# Shaping a minibinder for the thioredoxin-like protein YtpP

The target is YtpP from Candidatus Izimaplasma.

Target sequence: MNLKKLKNLKEFYDVVETEEKVVIYFSTTFCPDCVILNPYLRVLEKDFRDYNFYGCNRDRFIDLAKHLEIYGVPSFLVFEKGEETGRLVNKLRKSYIEVKTFIDSTITK

Starting binder: QPHLSIREMVEVVRIVRAGSSYREYDRLFDRVNNARSDAEWDRRLAELERFGRRVLRRYYRRNGPSGFPLAR

In silico complex, binder last:
């Protein structure tokens, strides 16, 4: 149902270092734009089967989000082999196709 | 003191996992994760970053001028 969760700073660094392809989705519990997007996260996982998708609740783990400079939700970070290959960070609503297009754009690098 | 970048911290993790420093790395992260205020979190993060700088400095002295691998 829900994505695997990142809960702290150590887990974040362990995941991005040890896993080759990672997407991190930032949301909050009371986020209408996140609620609209949530059903499509499963579709995105299928679109990008070689990526491991993680979720992080920005408000519950505000220190991690502050460290990563996540100033709005829904937002996404993408990592490959420990390197950040892209970020889509703002408070605006995002459609499935916008997120898919963003992630696709990080792969051609 | 400037903060370590995400790239630098990932490199620290890579180095400590390959070596024998994982227990100190683990302990320092546990301290950050158990901080109970913003001020305590900042102080404990600074301790972790000092450790990270020592790891990076030692690594680069041994392995030459390659710089931060993730930045290349």

Every structure and verdict here comes from computation, and none from a bench measurement.

## Along the binder's helices

Q: Do I6V and V13S improve binding over the starting design?

A: No, predicted binding declines. Both swaps shrink hydrophobic side chains on binder helix 1. Neither version settles into a reliable pose, so contacts cannot explain the difference. The start remains the parent, the best design so far.

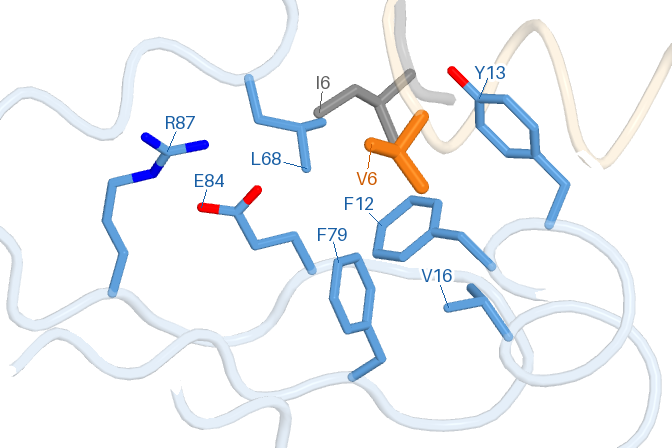
I6V near target F12, Y13, L68 and F79, with the old side chain gray, the new one orange and target residues blue. These views use one predicted model apiece and draw its polar contacts as dashes; only those that persist from model to model count as bonds in the text.

Q: Do V13L and D38S leave affinity intact?

A: Predicted affinity actually rises sharply, and this mutant becomes the parent. A well-defined pose emerges, with L13 on helix 1 lying against target Y13 and E17, and S38 on helix 3 hydrogen-bonding to target D63. Leucine's longer reach may help, as may removing a negative charge beside D63.

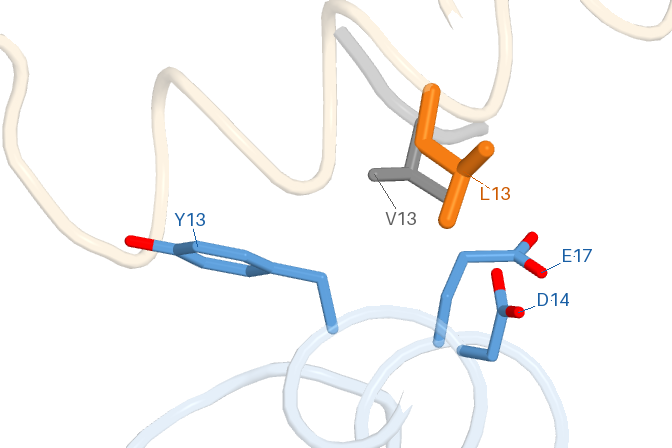
V13L beside target Y13, D14 and E17.

Q: Does the mutant with D26P and F29N bind less well than the parent?

A: Yes, far less well in the prediction. On the parent's helix 2, D26 forms a salt bridge with target K10, and F29 covers target L9, K10 and Y13. The mutant has no dependable pose. Proline may disturb the helix, while small, polar asparagine is a poor substitute for an aromatic ring.

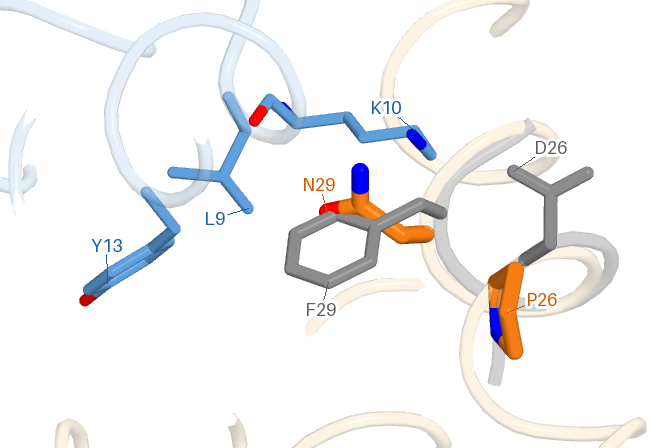
F29N and D26P, overlaid on the parent's pose, with target L9, K10 and Y13.

Q: Do Y22V and S38F make the binder stickier?

A: No, it is predicted to be much less sticky. The parent's Y22, on helix 2, hydrogen-bonds to target K10, as S38 does to target D63. Neither new side chain can make such a bond, and the docking becomes uncertain. Phenylalanine may also be too bulky for this polar spot.

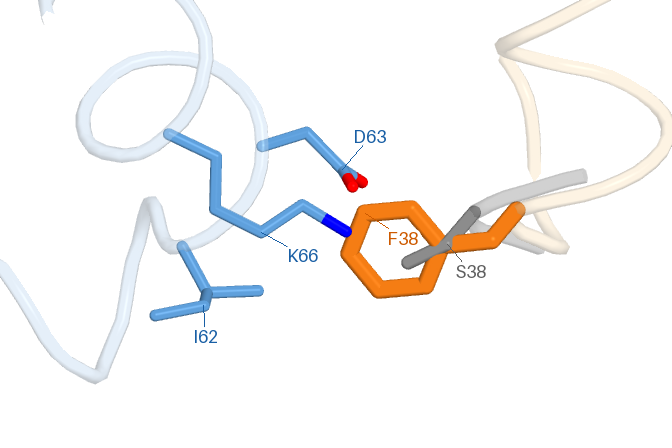
S38F, overlaid on the parent's pose, near target I62, D63 and K66.

## Around target F12, Y13 and E83

Q: Is the mutant with I6F and A71Y the better binder?

A: No, it is predicted to be far worse. Binder I6 nestles among target F12, Y13, L68 and F79, whereas F6 keeps only Y13 and F79. Position 71, in the binder's tail, makes no lasting contact either way. The likelier cause is a rigid ring fitting poorly where branched isoleucine sits well.

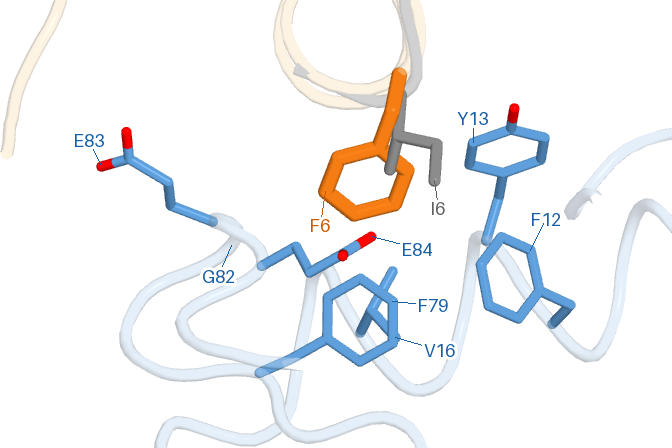
I6F among target F12, Y13, V16 and F79.

Q: Weaker or stronger: the binder with R7Y and F29L?

A: Much weaker, by prediction, with no clear pose. Tyrosine cannot reproduce the salt bridge from R7, on helix 1, to target E83. Leucine keeps position 29 hydrophobic but offers less surface for target L9, K10 and Y13. Either loss could be responsible.

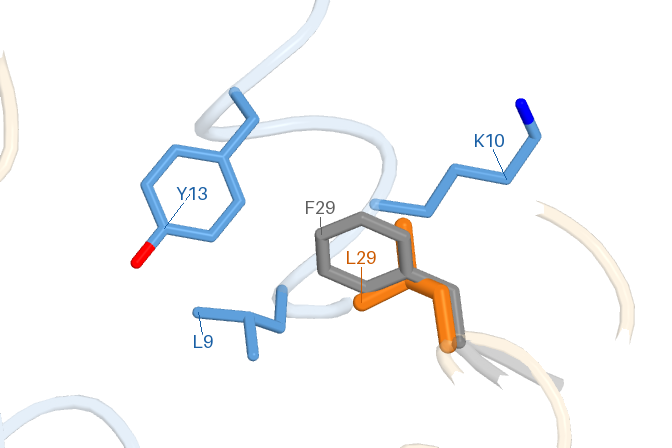
F29L next to target L9, K10 and Y13.

Q: Compared with the parent, do I6D and R14K improve binding?

A: No, computed binding falls steeply and the pose becomes unreliable. Aspartate brings a charge to the hydrophobic site I6 occupies, which is usually costly. The parent's R14 forms a salt bridge with target E17 and a hydrogen bond to the backbone of target K81. Lysine keeps the charge but may not manage both.

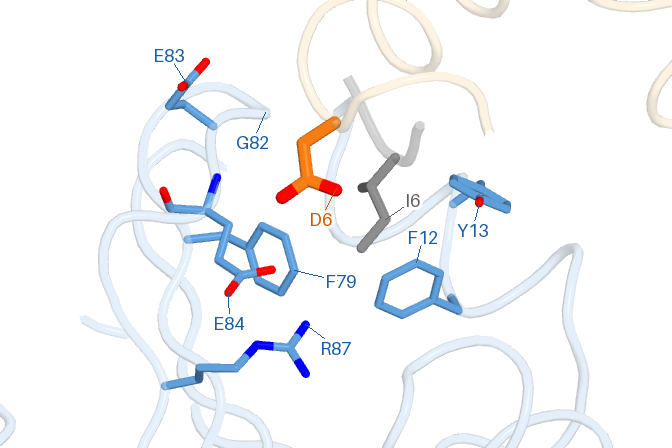
I6D, overlaid on the parent's pose, near target F12, Y13, F79 and E84.

## On and around the contact face

Q: Does affinity stay intact with Y25L and Y60R?

A: Predicted affinity actually increases, making this the new parent. Neither position 25 on helix 2 nor position 60 on helix 3 touches the target consistently, before or after. Binder Y22 even loses its hydrogen bond to target K10, and D26 keeps its salt bridge to K10 but no longer packs against it. The contacts do not explain the gain.

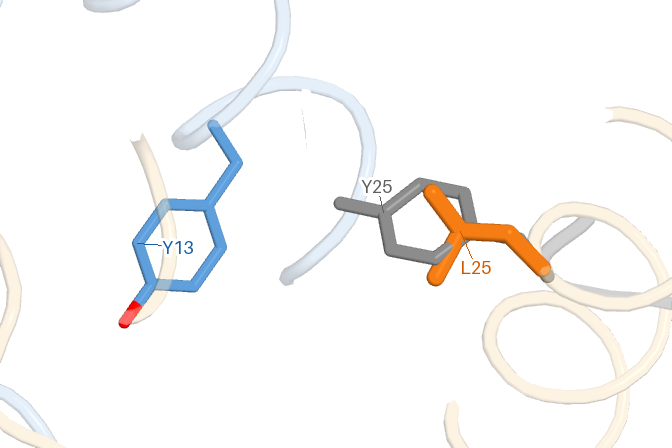
Y25L with target Y13.

Q: Does the mutant with R7N and W41K bind less well?

A: Yes, it is modelled to bind far less well. N7 trades the salt bridge with target E83 for a hydrogen bond to the backbone of target E84. On helix 3, W41 spans target L9, D63 and H67, but K41 reaches only D63. Binder V32, N33 and S38 also lose their links to target L9, N8 and D63, respectively, suggesting that the broad tryptophan ring helps seat this region.

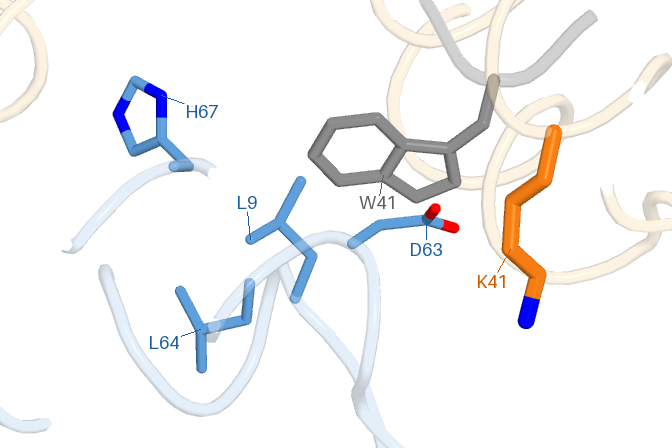
W41K near target L9, D63, L64 and H67.

Q: Is the binder stickier with V10P and L45I?

A: No, the prediction is far less sticky, with no settled pose. In the parent, V10 rests against target E17 and L45 against target H67. Proline in the middle of helix 1 removes a backbone hydrogen bond and may kink it. Isoleucine branches closer to the backbone than leucine and could meet H67 differently.

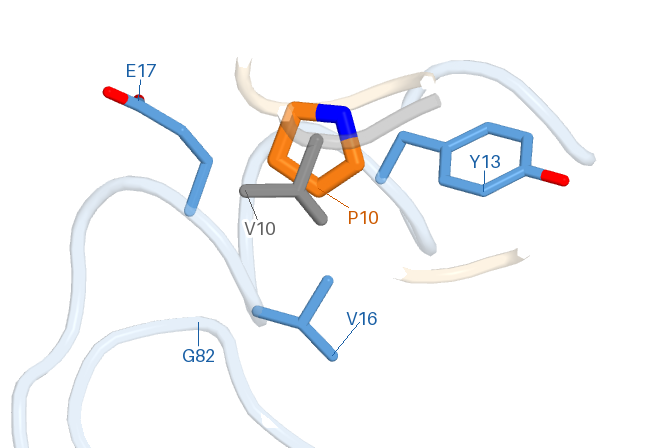
V10P near target Y13, V16, E17 and G82.

Q: Do L13F and W41Q give the better binder?

A: No, they give a much worse one in the prediction. F13 adds target K10 and D14 to leucine's partners, Y13 and E17, and binder Y22 and D26 gain contacts nearby. But Q41 keeps only target D63, while binder I6 loses target Y13, V32 loses target L9 and N33 loses its hydrogen bond to target N8. The binder may be shifting toward one edge at the expense of its hydrophobic anchors.

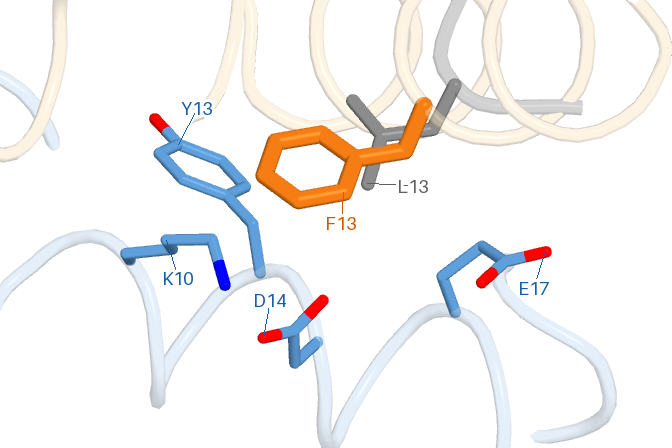
L13F against target K10, Y13, D14 and E17.

Q: Weaker or stronger: the binder with I6G and R14A?

A: Far weaker, as computed. G6 gives up isoleucine's hydrophobic cluster and only grazes target Y13. A14 just brushes target E17, without arginine's salt bridge or its bond to target K81. Binder L13 gains target D14, but V32 and N33 lose links to target L9 and N8. Trimming helix 1 seems to loosen helix 2 as well.

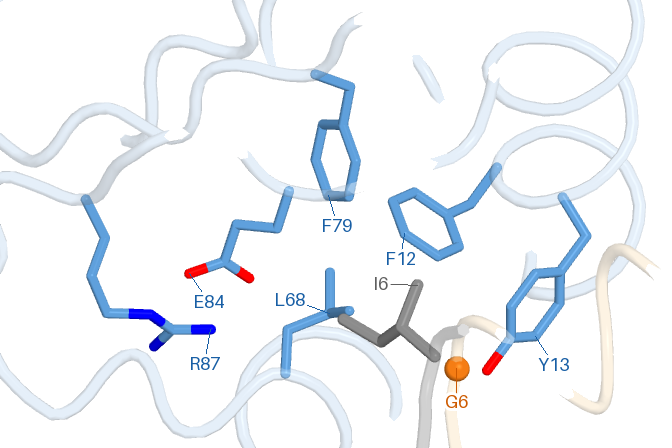
I6G with target F12, Y13, L68 and F79.

## Facing target N8, L9 and K10

Q: Do D26S and F29H improve binding relative to the parent?

A: No, predicted binding declines sharply, and no trustworthy pose remains. Serine cannot form D26's salt bridge with target K10. Histidine keeps a ring at position 29, but a smaller, more polar one that probably suits target L9 and Y13 less well.

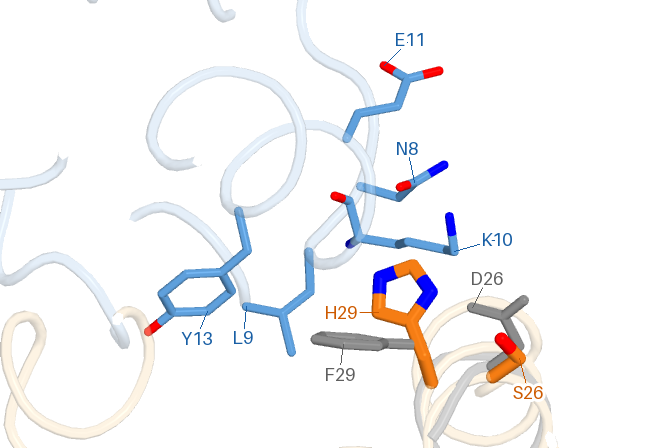
F29H and D26S, overlaid on the parent's pose, near target N8, L9, K10 and Y13.

Q: Do D26E and N33D preserve affinity?

A: They do more, raising predicted affinity, and this mutant becomes the parent. E26 lies against target K10 without the former salt bridge, so that bridge appears dispensable. N33 hydrogen-bonds to target N8 and the backbone of target L9. D33 drops the N8 bond, packs against N8 and L9, and bonds to the backbones of both L9 and K10. These two residues begin a target helix, where exposed backbone NH groups welcome a negative charge. That capping is a plausible source of the gain, though D26E may contribute.

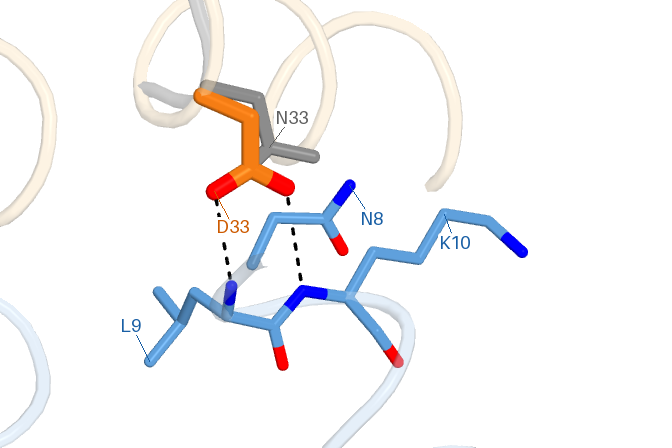
N33D beside target N8, L9 and K10.

## The binder's flanking loops

Q: Does the mutant with Q1S and A71P bind less well?

A: No, it is predicted to bind about as well, and the parent stays. Both positions lie in terminal loops and have no persistent target contact with either side chain.

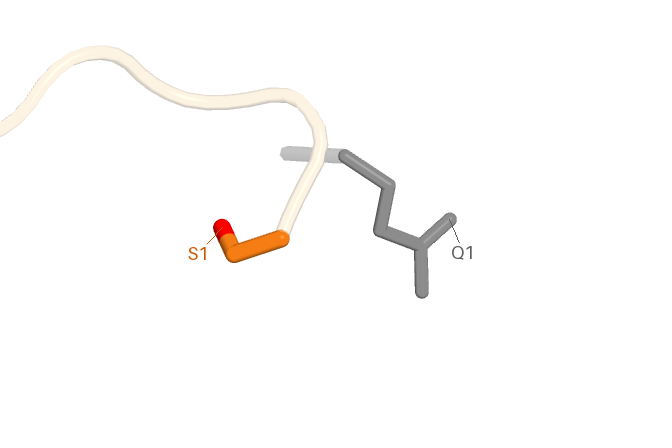
Q1S, with no target residue close enough to draw.

Q: Do S66N and A71P make the binder stickier?

A: No, it is predicted to be about equally sticky, so the parent is kept. Both swaps fall in the tail, which makes no stable contact at either position, before or after.

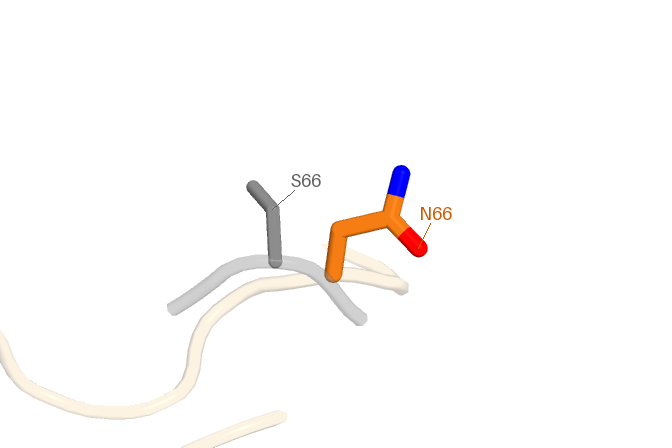
S66N, with no target residue near enough to show.

## What YtpP wants from a binder

The best design carries V13L, D38S, Y25L, Y60R, D26E and N33D. It has a confidently modelled interface and is predicted to bind far better than the start.

Final binder: QPHLSIREMVEVLRIVRAGSSYRELERLFDRVDNARSSAEWDRRLAELERFGRRVLRRYRRRNGPSGFPLAR

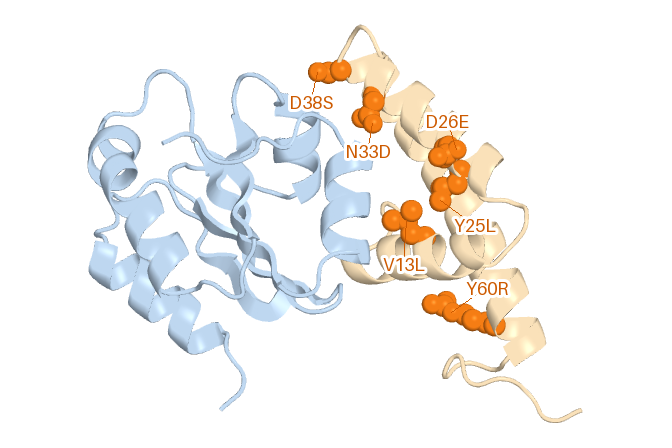
The final complex, with the target pale blue, the binder pale orange and side chains that differ from the start as orange spheres.

Because every mutant pairs two swaps, individual preferences are inferences. The predictions favor hydrophobic anchors on all three binder helices: branched I6 among target F12, Y13, L68 and F79; aromatic F29 over target L9, K10 and Y13; and broad W41 across target L9, D63 and H67. Binder M9, V10, L13, V32 and L45 fill in around them.

Around these anchors, the predictions favor arginines on helix 1: R7 for target E83, R14 for target E17 and the K81 backbone, and R17 for target D14 and E17. Helix 2 fares best with acids, E26 beside target K10 and D33 at the start of the target helix. Small, neutral S38 suits target D63, while binder D42 remains a like charge near D63 that no mutant tests.

The predictions argue against prolines within the helices, smaller or more polar residues at binder positions 6, 29 and 41, and losing the arginines at 7 and 14. Extra bulk at 6, 13 or 38 also appears only in poorer mutants, so shape seems to matter more than size.